Substitutions in an antibody Fv modelled against a polymerase beta nucleotidyltransferase domain protein

The binder covered a mostly helical surface, edged by a strand, on a polymerase beta nucleotidyltransferase domain-containing protein from unclassified Candidatus Aminicenantes. All structures and outcomes here were computed, by predicting each complex and evaluating its interface, and none was measured.

Target sequence: MKKEIIKKIQEHLSLRKEILFAYLYGSFLEGKDFKDIDVGIYLDEEKLTRIDSIDYEITLSLSLQKEIKIPFDVKIINLAPLSFKYHVTLGYLLFCRDEAKREEFLCHTWMLYFDFLPAAKNYLKEVLYD

Starting Fv: VH: QVQLVQSGAEVKKPGSSVKVSCKASGGTFFIYPISWVRQAPGQGLEWMGSIDTVFDTANYAQKFQGRVTITADESTSTAYMELSSLRSEDTAVYYCARLDYFGFEHWGQGTLVTVSS VL: DIQMTQSPSSVSASVGDRVTITCRASQGVGIFLNWYQQKPGKAPKLLIYAVSQLASGVPSRFSGSGSGTDFTLTISSLQPEDFATYYCQQGKSGITFGQGTKVEIK

This is the structural model for those sequences.
Amino acid sequence: MKKEIIKKIQEHLSLRKEILFAYLYGSFLEGKDFKDIDVGIYLDEEKLTRIDSIDYEITLSLSLQKEIKIPFDVKIINLAPLSFKYHVTLGYLLFCRDEAKREEFLCHTWMLYFDFLPAAKNYLKEVLYD
Amino acid sequence: QVQLVQSGAEVKKPGSSVKVSCKASGGTFFIYPISWVRQAPGQGLEWMGSIDTVFDTANYAQKFQGRVTITADESTSTAYMELSSLRSEDTAVYYCARLDYFGFEHWGQGTLVTVSS
Amino acid sequence: DIQMTQSPSSVSASVGDRVTITCRASQGVGIFLNWYQQKPGKAPKLLIYAVSQLASGVPSRFSGSGSGTDFTLTISSLQPEDFATYYCQQGKSGITFGQGTKVEIK
């Protein structure tokens, strides 16, 4: 049952105090077929400077898979590309321990994305029809 | 295709309780919070409370704290709002609405509750 | 609680007119400001989210703007189907609706 899986993910991640907030996104939420469970995490900024991001993502993905028996794709979102940050933050909020930081991240991400979207559409229109 | 269908109109006496149901279909009901919003005749919209259906945790507007109980049943994809100690000023249309990213995109049809002696 | 105050309470306008509705919050609400349209006997319909983003299927004559505590819904050229009541709503801290603005066609 997806509800029970979501609760286990939240419990697993919330024990890691360096994770300030996390989102569930992707095909798992969309209710159809899925191969893995996509999770975006935002880390404490000081901790982020002291870790290997790729190793952290892989290690956490495997830890979740061991407990839940489903493949995970964990991504750190602190410095991810803008489009990715926007789409992840449209997902389900698993938990948040620093609402001020999350609001700052959302507002900055969404403001930039909404400003970028008209320019991106104009650029594609010019490139495709030149 | 999210659809929210509410139970039918009710007539209640002062001091009694009412329980309104909101059944969701077409989508992932249990992930998105369900909110209850009421509207007295000729008046504006008033948020009563919401439930996070994943964790079954509800939060309520201060005005309704202690009188309202919001619950959900995942097996039937149904949320419920129960308002106790009814008064004539509780006469209103009661809406359920699903909260997603930024607001209430999906609303039920509304349930008229009339409180009269 | 964040109070939301709309003005005007009502407006009478002709088809083709520009209509402007304002919404003031008692404290800053950031991007968490939405607008709804409600016709008599119907549930509200999400019109604008995140201050300025049109909800799905909403005509481009509708626009939203503002920041901080002051927000505006604009209908650039009023159509007969725009006769309705409009509500702003904040979602930054709890949920609060404005009292509504009724748009009447002359």
């Amino acid at each position: 049952m997806k509800k029970e899986i979501i609760k286990k993910i939240q419990e697993h991640l919330s024990l890691r105090k360096e994770i300030l907030f996390a989102y569930l996104y992707g095909s798992f939420l969309e209710g159809k077929d899925f191969k893995d469970i996509d999770v975006g995490i935002y880390l404490d900024e000081e901790k982020l400077t002291r870790i290997d991001s790729i190793d952290y993502e892989i290690t956490l993905s495997l830890s979740l898979q061991k407990e839940i028996k489903i493949p995970f794709d964990v991504k750190i979102i602190n410095l991810a590309p803008l489009s990715f940050k926007y789409h992840v933050t449209l997902g389900y909020l698993l938990f948040c321990r620093d609402e001020a930081k999350r609001e700052e991240f959302l507002c900055h991400t969404w403001m930039l994305y909404f400003d970028f979207l008209p320019a991106a559409k104009n650029y594609l229109k010019e490139v495709l029809y030149d | 295709q999210v659809q929210l269908v509410q139970s039918g109109a009710e007539v209640k006496k002062p001091g009694s309780s009412v329980k309104v149901s909101c059944k969701a279909s077409g989508g992932t009901f249990f992930i998105y919070p369900i909110s209850w919003v009421r509207q007295a005749p000729g008046q504006g919209l008033e948020w009563m409370g919401s439930i996070d259906t994943v964790f079954d945790t509800a939060n309520y507007a201060q005005k309704f704290q202690g009188r309202v109980t919001i619950t959900a049943d995942e097996s039937t994809s149904t949320a419920y709002m129960e308002l106790s100690s009814l008064r004539s000023e509780d006469t209103a249309v009661y809406y359920c609405a699903r909260l997603d990213y930024f607001g209430f995109e999906h609303w039920g049809q509304g349930t008229l509750v009339t409180v009269s002696s | 609680d964040i109070q939301m105050t709309q003005s005007p309470s009502s407006v009478s306008a002709s088809v083709g007119d520009r209509v402007t509705i304002t919404c003031r919050a008692s404290q800053g609400v950031g991007i968490f400001l939405n607008w709804y349209q409600q016709k008599p006997g119907k549930a509200p319909k999400l019109l604008i989210y995140a201050v300025s983003q049109l909800a799905s299927g909403v005509p481009s004559r509708f626009s939203g703007s503002g920041s901080g505590t002051d927000f505006t819904l604009t209908i650039s050229s009023l159509q007969p189907e725009d006769f309705a009541t409009y509500y702003c709503q904040q979602g930054k801290s709890g949920i609060t609706f404005g009292q509504g603005t009724k748009v009447e066609i002359k």

H: and L: mark heavy- and light-chain residues, numbered sequentially along each chain; unprefixed positions belong to the target. Each variant was made from, and compared with, the best design so far, called the working design.

The first variant combined H:Phe30 to Leu, H:Ile34 to Met and H:Phe102 to His. H:Phe30 had touched Lys2, H:Ile34 had no stable contact, and H:Phe102 in CDR-H3 lay against Leu90, Trp110 and Phe114. Predicted affinity fell. The complex could not be modelled reliably, although polar histidine plausibly suited that hydrophobic patch poorly.

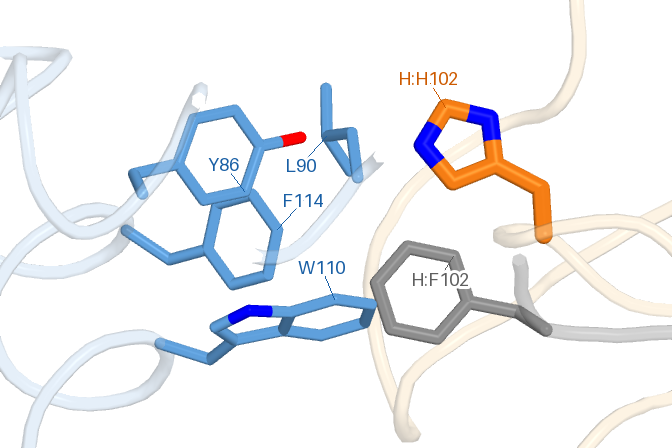
H:Phe102 to His near Tyr86, Leu90, Trp110 and Phe114, with the old side chain gray, the new one orange and the target blue. Here and below, any dashes link polar atoms that lie close in one sampled model; the text goes by what most predictions agree on, which may be fewer bonds.

H:Phe102 to His was next paired with L:Lys92 to Arg, at a CDR-L3 lysine salt-bridged to Glu103. Predicted affinity was much lower, again without a dependable structure. Suspicion fell on the histidine common to both variants.

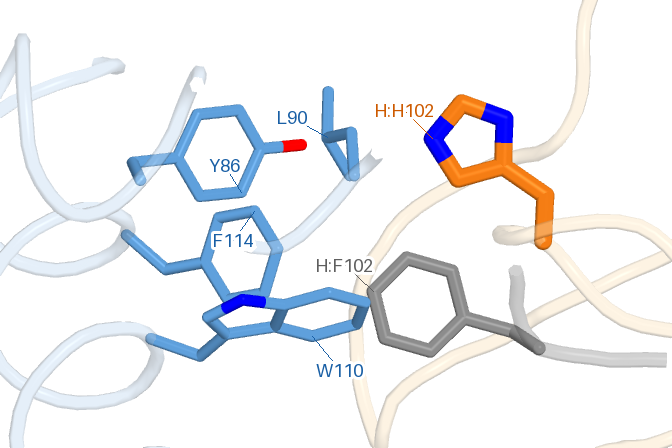
H:Phe102 to His beside Tyr86, Leu90, Trp110 and Phe114.

L:Ile31 to Val shortened a CDR-L1 residue resting on Cys107 and Trp110, while L:Lys92 to Tyr replaced the partner of Glu103. The pair was computed to be strongly unfavorable. No reliable arrangement emerged, but losing both nonpolar bulk and a positive charge was a possible cause.

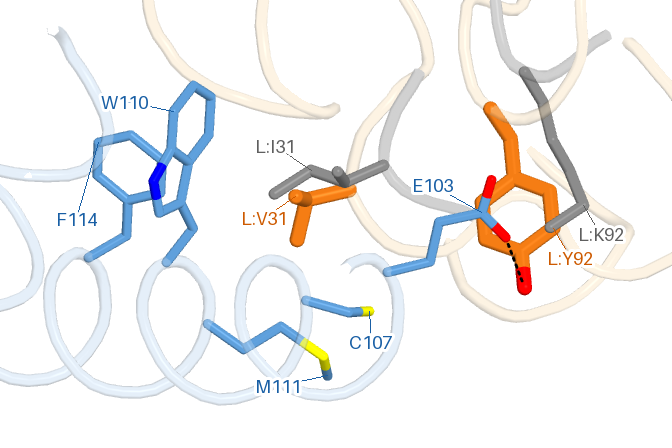
L:Ile31 to Val and L:Lys92 to Tyr with Glu103, Cys107, Trp110, Met111 and Phe114.

L:Gly30 to Lys and L:Gly91 to Thr altered two glycines lacking consistent target contacts. Predicted affinity rose sharply, and this became the working design. L:Lys30 formed a salt bridge with Glu103 and lay along Cys107, whereas L:Thr91 gained no contact and H:Thr28 lost a hydrogen bond to the Leu29 backbone. The added charge pair was the likeliest explanation, though it was not tested alone.

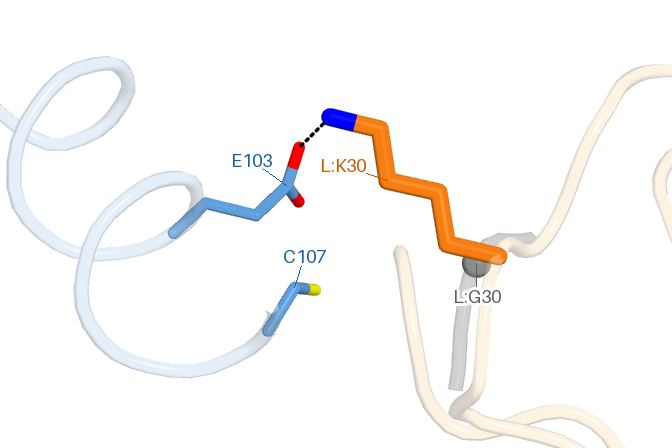
L:Gly30 to Lys beside Glu103 and Cys107.

H:Ile31 to Gly removed a CDR-H1 side chain touching Leu29 and Tyr92, and L:Tyr49 to His changed a framework residue that grazed Phe114. The modelled interface deteriorated. The histidine still grazed Phe114, but glycine scarcely reached Tyr92 and left Leu29, suggesting that lost hydrophobic contact mattered.

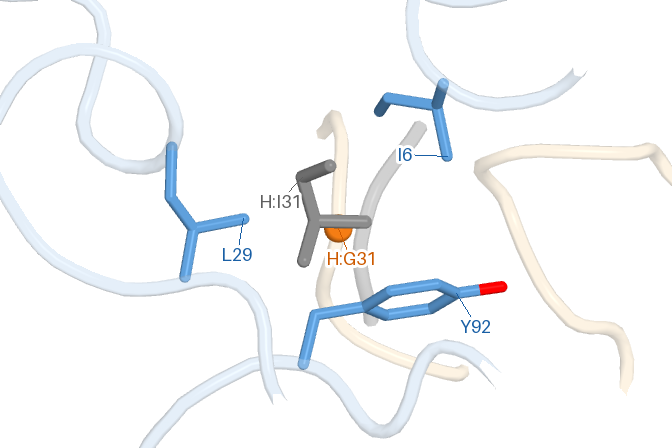
H:Ile31 to Gly near Ile6, Leu29 and Tyr92.

H:Phe30 to Leu, H:Tyr101 to Arg and L:Ser93 to Arg followed. In the working design, the phenylalanine touched Lys2 and Ile6, the tyrosine touched Leu90, and the serine had no lasting contact. The set was predicted to improve binding and was carried forward. H:Leu30 lay against Lys2 and Lys3, H:Arg101 stayed on Leu90, and L:Arg93 found no stable partner. These modest shifts did not explain the gain.

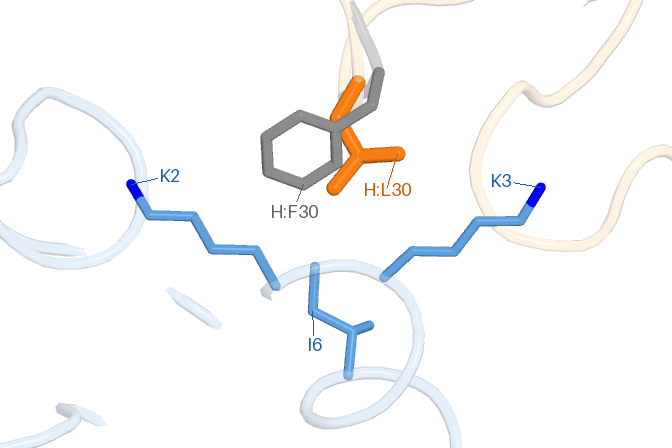
H:Phe30 to Leu with Lys2, Lys3 and Ile6.

H:Thr53 to Pro changed a CDR-H2 residue at the fringe of Lys3, and L:Ile31 to Phe enlarged one contacting Cys107, Trp110 and Met111. Predicted affinity was lower. The proline backbone hydrogen-bonded to Lys3 and the phenylalanine kept those partners, but L:Phe32 lost Cys107 and L:Tyr49 lost Phe114. The larger ring may have displaced its neighbors.

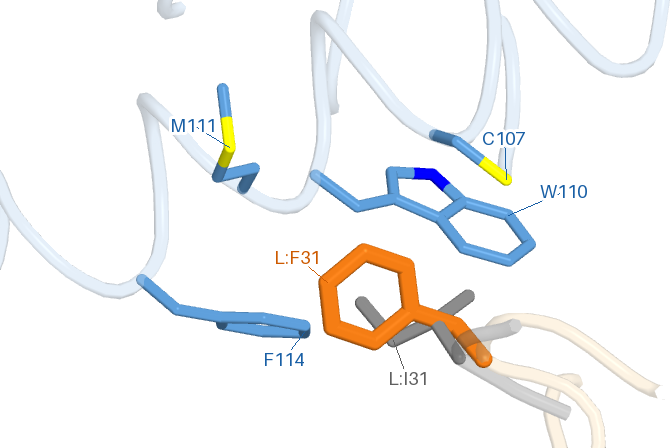
L:Ile31 to Phe against Cys107, Trp110, Met111 and Phe114.

Another variant comprised H:Ile31 to Trp, H:Phe55 to Tyr and L:Gln53 to Met. The old residues touched, respectively, Leu29 and Tyr92; Lys7, Gln10 and Tyr92; and Phe114. The modelled interface deteriorated markedly. All those contacts persisted, the tryptophan added Lys2, Ile6 and Leu24, and the tryptophan and tyrosine hydrogen-bonded to the backbones of Leu29 and Leu94, respectively. However, H:Leu30 lost Lys2 and L:Tyr49 lost Phe114, so the added bulk perhaps disturbed the overall fit.

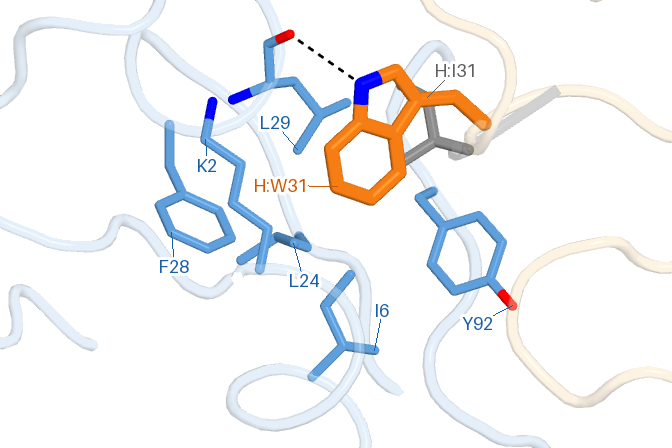
H:Ile31 to Trp among Lys2, Ile6, Leu24, Phe28, Leu29 and Tyr92.

H:Ile31 to Ala, H:Val54 to Trp and L:Ala50 to Asn changed residues lying on Leu29 and Tyr92, on Ile6 and Tyr92, and on Phe114, respectively. Predicted affinity fell steeply. With three nonpolar contacts altered and no trustworthy model, the cause could not be assigned.

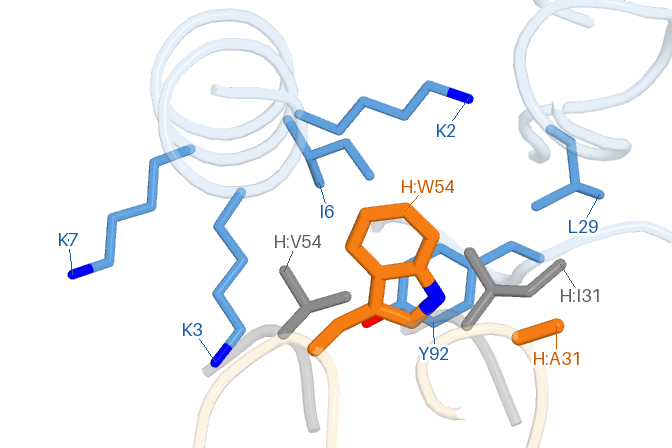
H:Val54 to Trp and H:Ile31 to Ala near Lys2, Lys3, Ile6, Lys7, Leu29 and Tyr92.

H:Leu30 to Phe reversed an earlier substitution beside Lys2 and Lys3, while L:Lys30 to Trp replaced the lysine engaging Glu103 and Cys107. Together they were predicted to impair binding. The phenylalanine held no stable contact, and the tryptophan covered Glu103, Glu104 and Cys107 without offering a countercharge. New bonds to Lys3 from H:Thr53 and H:Glu74 apparently did not compensate.

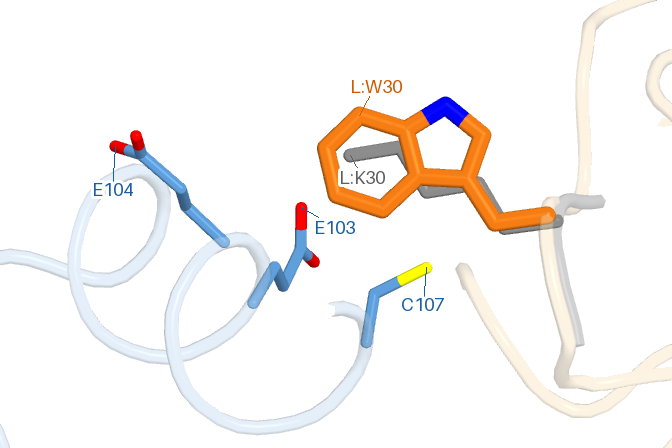
L:Lys30 to Trp with Glu103, Glu104 and Cys107.

H:Ile31 to Thr, at the Leu29 and Tyr92 contact, was combined with H:Ile34 to Met, which lay off the interface. This was computed to be unfavorable. The methionine remained out of contact, and threonine kept only Leu29, probably being too small and polar to span both residues.

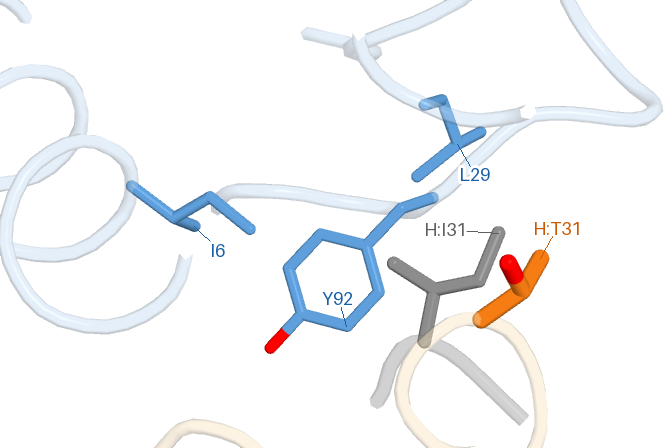
H:Ile31 to Thr near Ile6, Leu29 and Tyr92.

H:Phe102 to Trp enlarged the ring on Leu90, Trp110 and Phe114, and L:Lys92 to Glu reversed the charge paired with Glu103. Predicted affinity was far lower. Tryptophan retained those hydrophobic partners, whereas the glutamate sat close to Glu103, making charge repulsion the more likely cause.

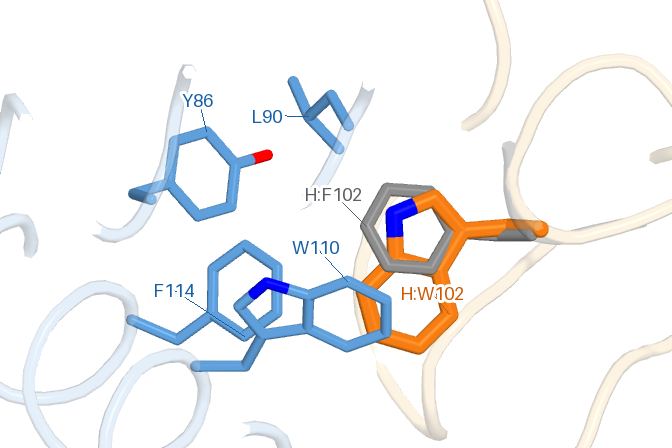
H:Phe102 to Trp against Tyr86, Leu90, Trp110 and Phe114.

H:Thr53 to Leu and H:Glu105 to Ala involved one residue that just brushed Lys3 and another without a regular partner. Predicted affinity was essentially unchanged, and the working design stood. Both positions remained peripheral, which probably explained their tolerance, although H:Arg101 gained a hydrogen bond to the Gly91 backbone.

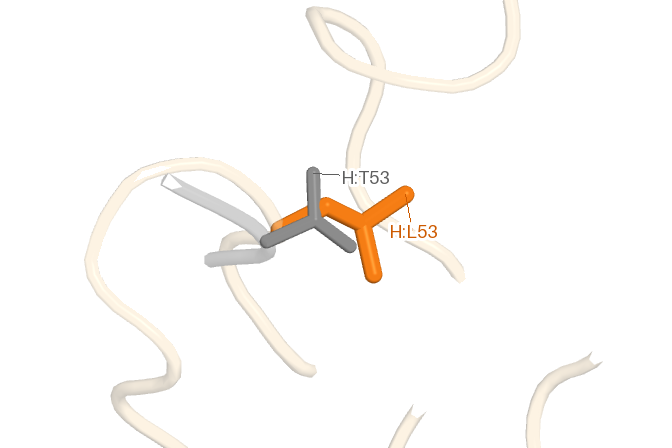
H:Thr53 to Leu, with no target residue near enough to be drawn.

H:Pro33 to Asp, at a position without stable contacts, accompanied L:Lys92 to Arg at the Glu103 salt bridge. The modelled interface improved, and both were adopted. The aspartate stayed out of contact, while arginine kept the bridge and also lay against Glu103, possibly helped by its broad guanidinium group. This further implicated H:His102 in the second variant's predicted loss.

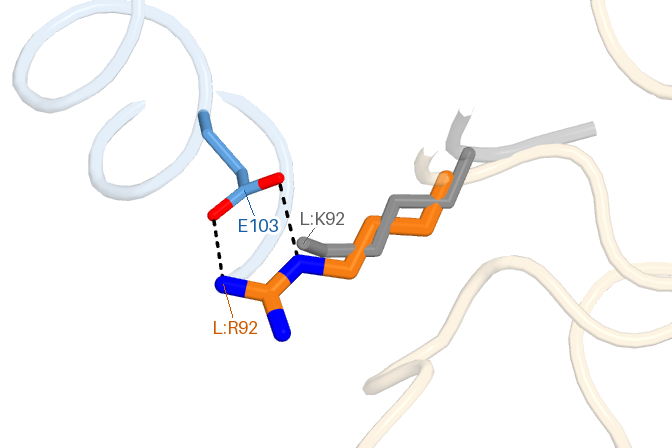
L:Lys92 to Arg beside Glu103.

H:Thr28 to Trp, H:Val54 to Leu and L:Gln53 to Val were then combined. The threonine had skirted Leu29 and Glu30, the valine touched Ile6 and Tyr92, and the glutamine touched Phe114. Predicted affinity fell substantially. The tryptophan found no partner, and L:Val53 stayed on Phe114. H:Leu54 kept its contacts and reached Lys3, but H:Leu30 lost Lys2 and Lys3, possibly through crowding, and L:Ile31 lost Phe114.

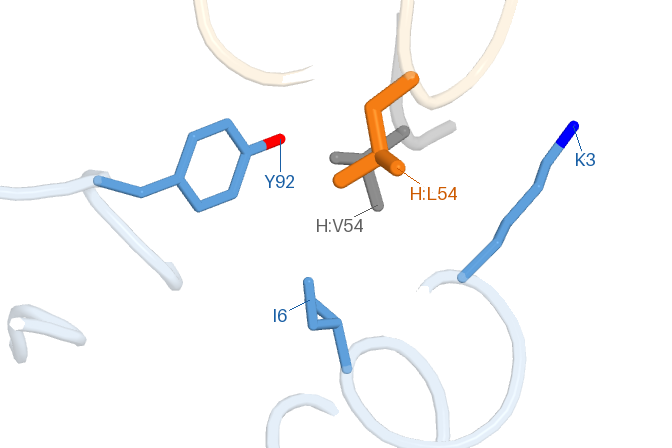
H:Val54 to Leu with Lys3, Ile6 and Tyr92.

H:Thr53 to Lys, at the margin of Lys3, was paired with L:Arg93 to Ala, whose arginine by now formed a salt bridge with Glu103. The modelled interface was about as good as before, and neither was kept. That bridge disappeared, while the H:Lys53 backbone hydrogen-bonded to Lys3 and H:Thr28 to the Leu29 backbone. Either these offset the loss, or a third cation at Glu103 added little.

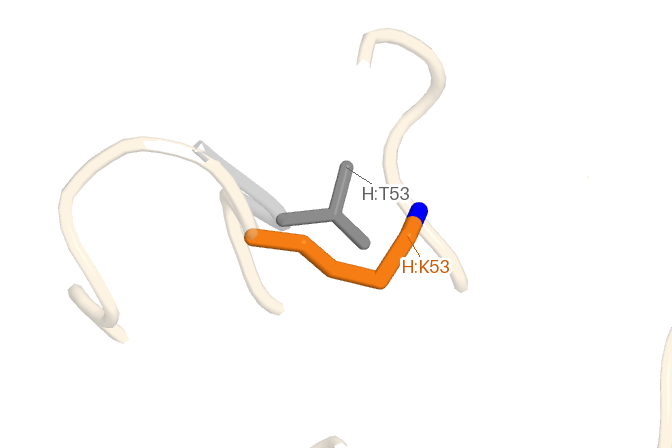
H:Thr53 to Lys, with no target residue within drawing range.

H:Asp52 to Trp replaced a hydrogen-bond partner of Tyr92, and L:Tyr49 to Val shortened a residue now resting on Phe114. The pair was predicted to impair binding severely. Tryptophan kept a hydrogen bond and lay on Tyr92, but valine lost Phe114, and H:Phe102 lost Tyr86, Trp110 and Phe114. Disruption of that aromatic cluster was the probable cause.

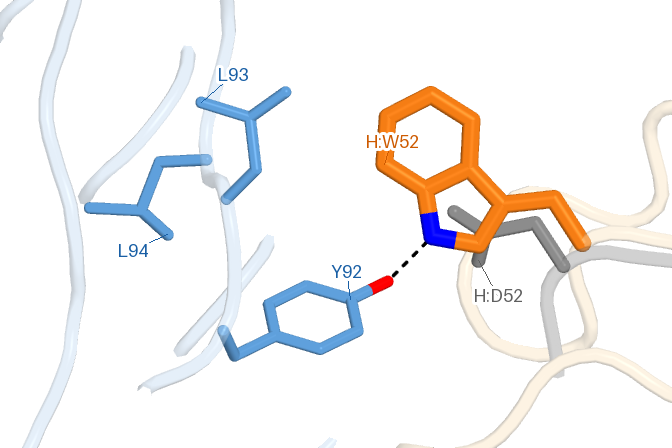
H:Asp52 to Trp near Tyr92, Leu93 and Leu94.

The best design overall carried H:Leu30, H:Asp33, H:Arg101, L:Lys30, L:Thr91, L:Arg92 and L:Arg93. Its interface was modelled with confidence, and its predicted affinity was much higher than at the start.

Final Fv: VH: QVQLVQSGAEVKKPGSSVKVSCKASGGTFLIYDISWVRQAPGQGLEWMGSIDTVFDTANYAQKFQGRVTITADESTSTAYMELSSLRSEDTAVYYCARLDRFGFEHWGQGTLVTVSS VL: DIQMTQSPSSVSASVGDRVTITCRASQGVKIFLNWYQQKPGKAPKLLIYAVSQLASGVPSRFSGSGSGTDFTLTISSLQPEDFATYYCQQTRRGITFGQGTKVEIK

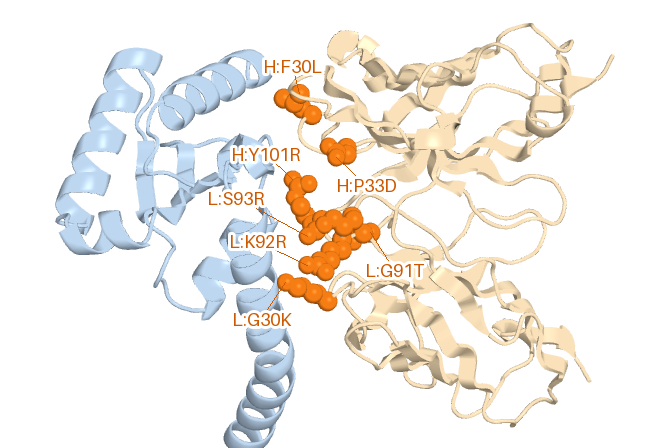
The final complex, with the target pale blue, the binder pale orange and side chains differing from the start as orange spheres.

Although substitutions were always tested in groups, the predictions favored a consistent pattern. Glu103 was best met by positive side chains at L:Lys30 and L:Arg92, with L:Arg93 apparently dispensable. The patch of Tyr86, Leu90, Cys107, Trp110, Met111 and Phe114 suited nonpolar and aromatic groups, namely H:Phe102, L:Ile31, L:Phe32, L:Tyr49 and L:Ala50, while H:Arg101 bonded to the Leu90 and Gly91 backbone. Around Ile6, Leu29 and Tyr92, the models favored moderately sized, branched hydrophobic residues at H:Ile31 and H:Val54, flanked by H:Leu30, H:Phe55, the H:Asp52 hydrogen bond to Tyr92 and the H:Asp56 salt bridge to Lys3. They disfavored variants with neutral or acidic replacements for L:Lys30 or L:Arg92, histidine at H:102, smaller or larger residues at H:31, and extra bulk that gained local contacts at the expense of others.